Client: This site on FAD synthase from Pezizomycotina mixes greasy side chains, charges of both signs and loop backbone. How can a nanobody satisfy them all?
Target: MIPTPPPRSLRDKCLELRDKVEAFLTEEPATETLRDVQSQVRKSIEAVDEALHRYRPEQISLSYNGGKDCLVLLVVILARMGRIYYSTPEPSTNGASAITPPEKLQCVYIVAAHPFPEVDEFVETSSAEYGLEVARYVLPMKKGLEIYLEERPSIKAVFVGTRRTDPHGENLTFFDPTDAGWPSFMRIHPVIDWHYVQIWAFIRHLGIEYCPLYDQGYTSLGGIKDTHPNPHLKKQGQNGEGFRPAYELTQDDEERLGRE
Starting nanobody: QVQLVESGGGLVQAGDSLRLSCAASGLTISTAEVGWFRQAPGREREFVASIDSDGSTDYGTDSVKGRFAISRDNAKNTMYLQMNSLKPEDTAVYYCAADYADESFGSWPYWGQGTQVTVSS

Modelled complex:
Amino acid sequence: MIPTPPPRSLRDKCLELRDKVEAFLTEEPATETLRDVQSQVRKSIEAVDEALHRYRPEQISLSYNGGKDCLVLLVVILARMGRIYYSTPEPSTNGASAITPPEKLQCVYIVAAHPFPEVDEFVETSSAEYGLEVARYVLPMKKGLEIYLEERPSIKAVFVGTRRTDPHGENLTFFDPTDAGWPSFMRIHPVIDWHYVQIWAFIRHLGIEYCPLYDQGYTSLGGIKDTHPNPHLKKQGQNGEGFRPAYELTQDDEERLGRE
Amino acid sequence: QVQLVESGGGLVQAGDSLRLSCAASGLTISTAEVGWFRQAPGREREFVASIDSDGSTDYGTDSVKGRFAISRDNAKNTMYLQMNSLKPEDTAVYYCAADYADESFGSWPYWGQGTQVTVSS
Repeated sequence: MIPTPPPRSLRDKCLELRDKVEAFLTEEPATETLRDVQSQVRKSIEAVDEALHRYRPEQISLSYNGGKDCLVLLVVILARMGRIYYSTPEPSTNGASAITPPEKLQCVYIVAAHPFPEVDEFVETSSAEYGLEVARYVLPMKKGLEIYLEERPSIKAVFVGTRRTDPHGENLTFFDPTDAGWPSFMRIHPVIDWHYVQIWAFIRHLGIEYCPLYDQGYTSLGGIKDTHPNPHLKKQGQNGEGFRPAYELTQDDEERLGRE
Repeated sequence: QVQLVESGGGLVQAGDSLRLSCAASGLTISTAEVGWFRQAPGREREFVASIDSDGSTDYGTDSVKGRFAISRDNAKNTMYLQMNSLKPEDTAVYYCAADYADESFGSWPYWGQGTQVTVSS
């Protein structure tokens, strides 16, 4: 019996994703959707690169709940860490403050009161796969972030997988401070301009593993009590029961039809 | 459609008390973060108070914290701001706001139309 391979290091995963994302950007796109995804990745890279230059590794975190949007964001972040932290030789001897690459990417997972077990399981397995250190809080979002920042006072910025099509995302930019009444930090929205179909085209084209609920017709994930499969994915007639996978939905304005 | 409707504003004298109400429809306040903001003429909108789904409260300044109290009645789906020892500097339009179902990260997506509070000296 062959032993289970050891978990990948963050460095190895970053270098793998660097190669995958950079190769994707040089491909001749097979569809207009993939051409649009290449354009979105380039914009996201600019935001990620700016954040990684503004903030030291101990100052920046990722809001990670295993959802499709933050998964795409994670892949782009790790690809850029691979380019910026691990690919440039460090011949300098002048004693300048070099970035020490982190052993794990710090993340925060604020969990609804009634989480799907499938989501928790995916967060656990993807954390091992991607080299993440995930701090999990079963609390309302604002309270969870308050406690997280009290425990991690160096954090000044958080990557967030918000898109303009999310509730009240329309006027957000790549960099926005939190609103008054929230804990104070910079929100970084590298995927702000992505559309639903582009999220899924990226995931599927790069072969990125995703939460299994998405194969069961869920297109937006909240808690068990307020999240249902998308009715527009329901199988019809003699095609059986259940729901088609999330990536078969194409319209942004239908994405949240399963949310209460 | 989420709607937040404030009431209870008006003209009062310094030292008086006033209770503002925010009736919600289209969301359940017991599962939301809800709060109050105010905007005086020529000033930016400022955070006054909030209460989260587990009942934890937060207040924007120490002067408000000792005088104002946020609460809610889940059966009526209504949030309140009790304002005591009112001062002329509390004169503002007061807005109810909500963050529903933990879908927001650092934002207040839903707002009422506001209610005027005027405190004369």

Consultant: It must cover the greasy parts without burying polar groups unpaired. Every structure and binding outcome here is computed, not measured. Numbering runs sequentially along each chain, with no antibody scheme. Each step is compared with the reference, the best design so far.

Client: Explain what S53N/G106A does to binding. Binder S53 in CDR2 grazes target P140, while G106 in CDR3 makes backbone hydrogen bonds to target D179 and R187.

Consultant: Predicted binding is about unchanged, so the reference stays. N53 packs against P140, and A106 keeps its bonds while meeting target T178 and W182. Polar contacts lost elsewhere may offset that.

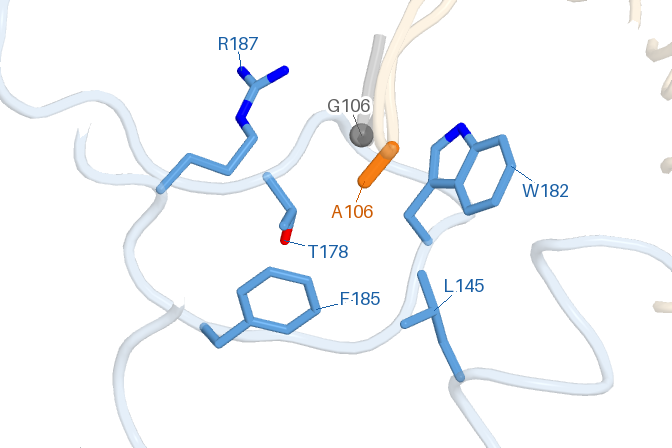
G106A near target T178, W182 and R187, with the old side chain gray, the new orange and target residues blue. Here and below, any dashes link polar atoms that lie close in one sampled model; the text follows the consensus of the predictions, so the two can differ.

Client: W108L: keep or toss? This CDR3 tryptophan lies against target D179 and W182, hydrogen-bonding to D179 and A180.

Consultant: Toss; predicted binding worsens sharply, with no reliable pose. Leucine probably cannot replace the broad ring or its hydrogen bond to the A180 backbone.

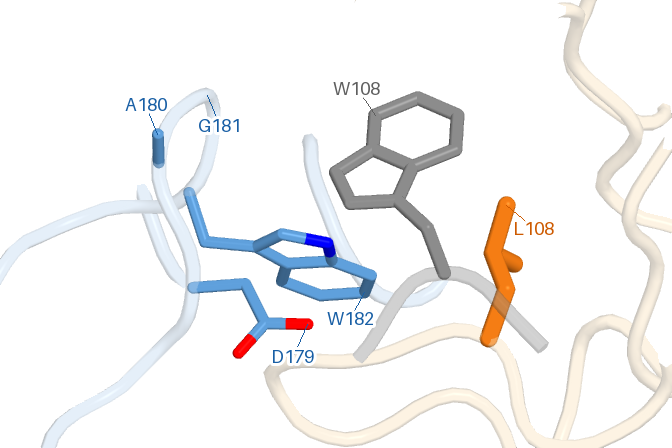
W108L beside target D179, A180, G181 and W182.

Client: S53A/F105A: good idea or bad? Binder S53 brushes P140. F105 in CDR3 nestles among target S63, M141, L145, V158, V160, F185 and R187.

Consultant: Bad idea; predicted binding drops. A53 still brushes P140, but A105 reaches only M141. The emptied hydrophobic pocket is the likelier cause, though both mutations arrive together.

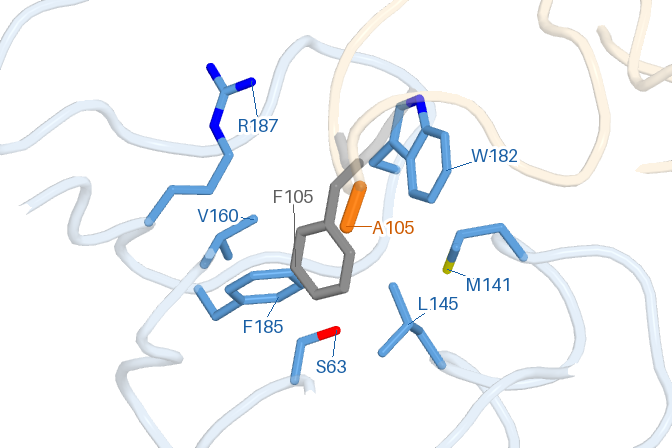
F105A amid target M141, L145, V160 and F185.

Client: What happens with S107G/P109G in CDR3? S107 hydrogen-bonds to target W182 and R187, and P109 rests on target H168.

Consultant: Binding likely stays put, as does the reference. G107 keeps the backbone bond to W182 but loses R187, and G109 hardly reaches H168. Neither original side chain seems essential.

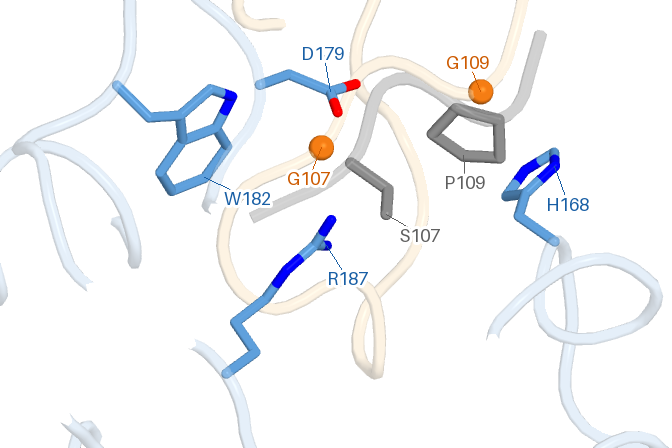
S107G/P109G near target H168, W182 and R187.

Client: Is D52N bad news? This CDR2 aspartate only skims target K143.

Consultant: No, the prediction improves, making this the reference. N52 hydrogen-bonds to target K142, although binder E33 and E103 lose salt bridges to target K142 and R256. A neutral amide may fit better with target E146 nearby.

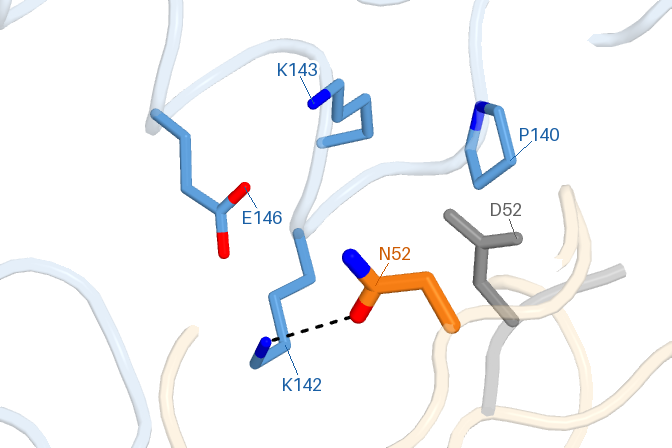
D52N near target K142, K143 and E146.

Client: Explain the effect of W108R. The tryptophan now touches target K142 as well as D179, A180 and W182.

Consultant: It severely impairs predicted binding, leaving no trustworthy pose, and is dropped. Arginine is long and donates hydrogen bonds, but like leucine it lacks the aromatic face this surface seems to need.

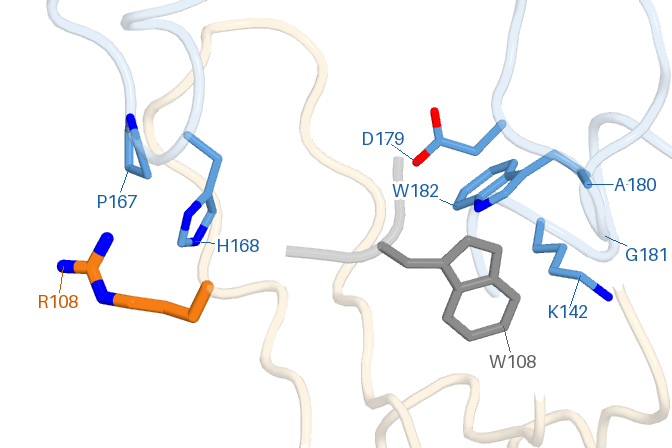
W108R, laid onto the earlier pose, near target K142, D179 and W182.

Client: Keep or toss D58E/G106V? D58 in CDR2 forms a salt bridge with target K142 but sits near the like-charged E146. G106 bonds through its backbone to target D179 and R187.

Consultant: Toss; predicted binding is far worse, without a dependable pose. Branched valine may crowd a spot that accepts alanine, or glutamate may push charge toward E146. This step cannot separate them.

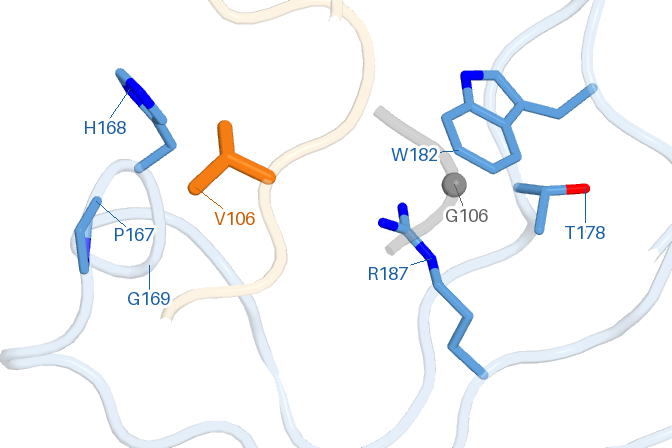
G106V, laid onto the earlier pose, near target T178, W182 and R187.

Client: Is D102E a good idea? This CDR3 aspartate has no lasting target contact.

Consultant: Neither good nor bad; predicted binding holds steady, and the reference stands. E102 merely grazes target L139, P140 and M141, apparently finding no partner for its charge.

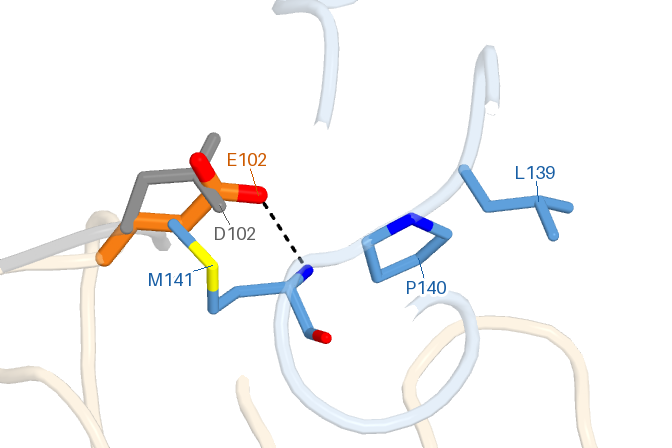
D102E beside target L139, P140 and M141.

Client: What happens with S56N/F105D? S56 in CDR2 brushes target K143, and F105 fills the hydrophobic pocket.

Consultant: Binding likely falls a long way, so neither mutation stays. The pose shifts, N56 has no stable contact, and D105 packs only against target V160. Putting a carboxylate among greasy side chains is probably the main cost.

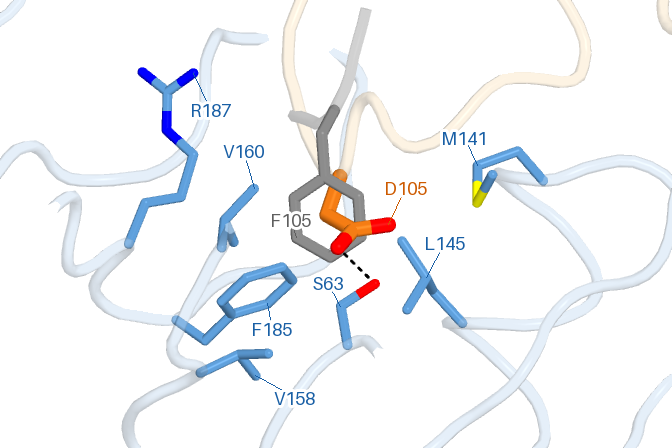
F105D amid target M141, L145, V160 and F185.

Client: Is Y100K bad news? This CDR3 tyrosine makes no consistent contact with the target.

Consultant: No, it's good news for predicted binding, and becomes the reference. K100 makes no consistent contact either, so the contacts don't explain the gain.

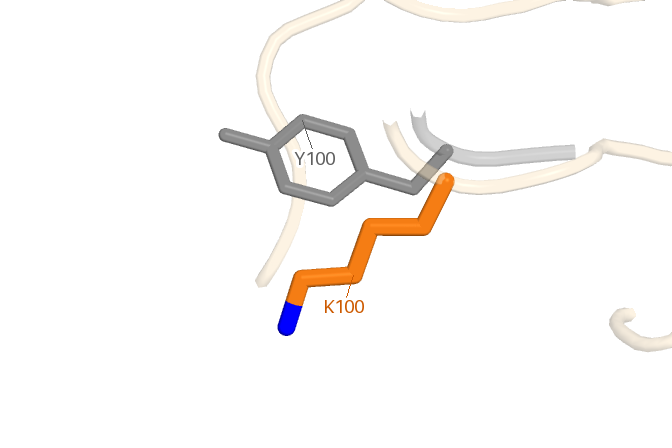
Y100K, with no target residue close enough to draw.

Client: Explain what D58N/D102S does. Binder D58 still sits between target K142 and E146, while D102 now hydrogen-bonds to the target's M141 backbone.

Consultant: It enhances predicted binding, and both mutations enter the reference. N58 hydrogen-bonds to K142, and S102 keeps the M141 bond. Binder D54 gains a salt bridge and S56 a hydrogen bond, both with target K143. Relieving repulsion from E146 may help, but neither mutation can be credited alone.

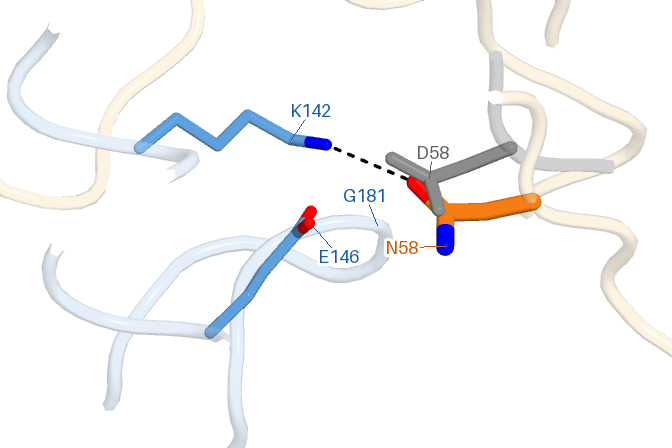
D58N near target K142, E146 and G181.

Client: S102F: keep or toss? The serine holds that bond to target M141.

Consultant: Toss; predicted binding worsens. F102 loses the bond and packs against target V111, A112, L139 and P140. Its bulk may strain the loop, so added contact need not help.

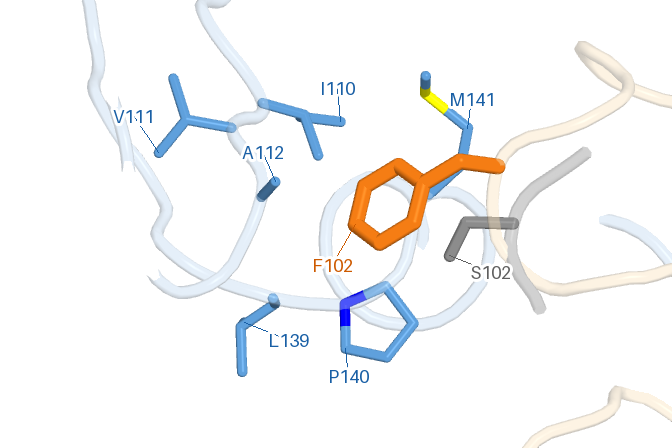
S102F against target V111, A112, L139 and P140.

Client: Is S102G, at that same M141-bonded serine, a good idea or a bad one?

Consultant: Neither; predicted binding holds, and serine stays. G102 has no persistent contact, suggesting the bond is dispensable and phenylalanine's problem is its size.

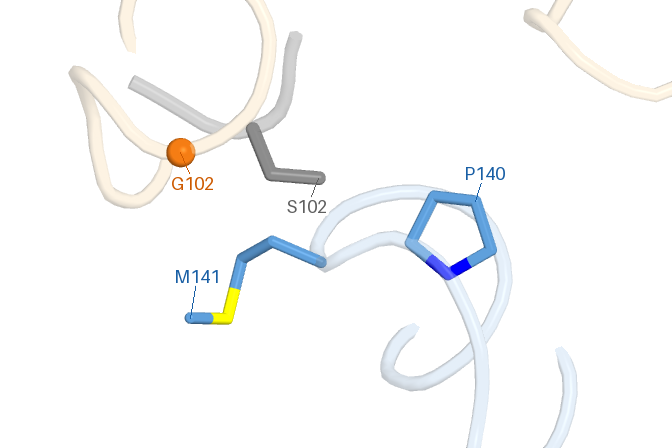
S102G beside target P140 and M141.

Client: What happens with F105S/Y110N? F105 occupies the pocket, and Y110 in CDR3 leans on target H168.

Consultant: Binding likely plummets, with no credible pose, so the reference stays. Serine presumably leaves the pocket unfilled, though losing the tyrosine could contribute.

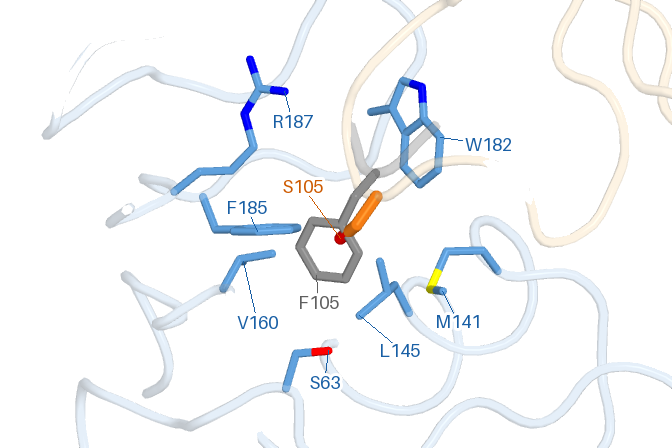
F105S amid target M141, L145, V160 and F185.

Client: Is F105W bad news? Besides filling the pocket, the phenylalanine makes a backbone hydrogen bond to target R187.

Consultant: Yes, predicted binding declines, and phenylalanine stays. W105 touches the same residues and keeps that bond, but binder D54 loses its salt bridge to target K143. The larger ring may nudge the binder out of position.

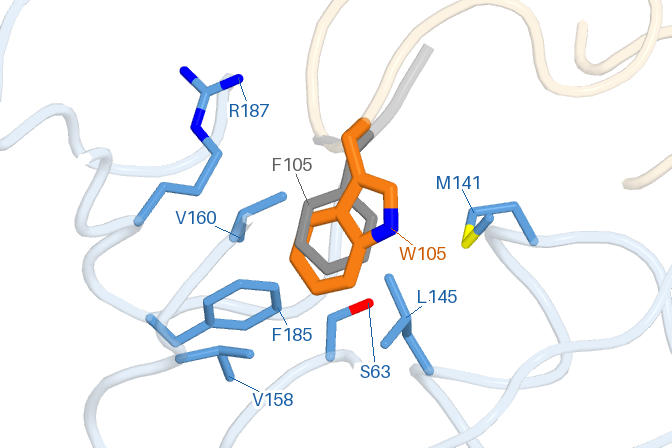
F105W amid target M141, L145, V158, V160 and F185.

Client: Explain what E33D does. This CDR1 glutamate lies against target K142.

Consultant: It leaves predicted binding about the same, and the reference stands. D33 also packs against K142, so either length appears acceptable.

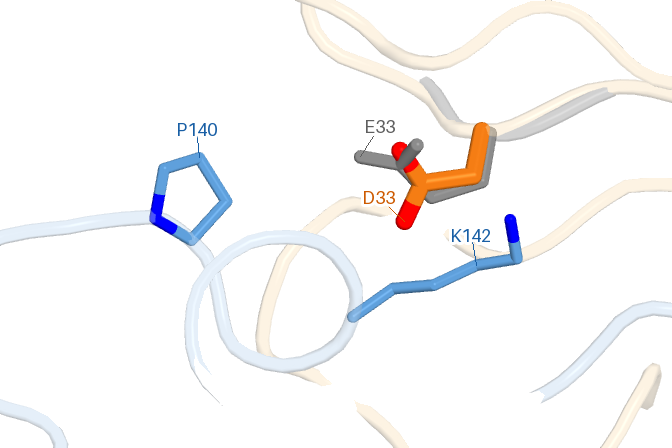
E33D beside target P140 and K142.

Client: Which design comes out best overall?

Consultant: The one carrying D52N/D58N/Y100K/D102S, predicted to bind far better than the start, with a confidently modelled interface.
Final nanobody: QVQLVESGGGLVQAGDSLRLSCAASGLTISTAEVGWFRQAPGREREFVASINSDGSTNYGTDSVKGRFAISRDNAKNTMYLQMNSLKPEDTAVYYCAADKASESFGSWPYWGQGTQVTVSS

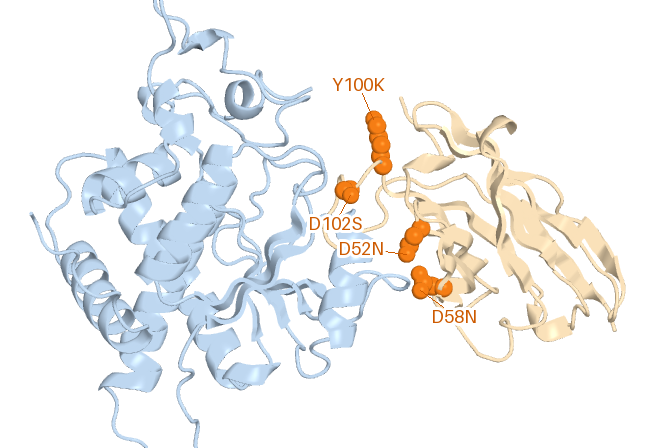
The final complex, with the target pale blue, the binder pale orange and side chains that differ from the start as orange spheres.

Client: So what does this target want from a binder?

Consultant: The predictions favor two aromatic anchors in CDR3: phenylalanine at 105, in the pocket lined by target M141, L145, V158, V160 and F185, and tryptophan at 108, across the target's D179 to W182 loop. Between them, binder 106 and 107 supply backbone hydrogen bonds, with glycine or alanine suiting 106. Framework F37 and F47 cover target A180, though no step tests them.

In CDR2, the favored design has neutral amides at 52 and 58 facing target K142 and E146, while D54 and S56 engage target K143. It also has a small residue at 102 and, for unexplained reasons, lysine at 100.

The predictions argue against replacing either anchor, even with a larger ring at 105, and against a bulky aromatic at 102. Valine at 106 and glutamate at 58 remain suspect, having been tried only together.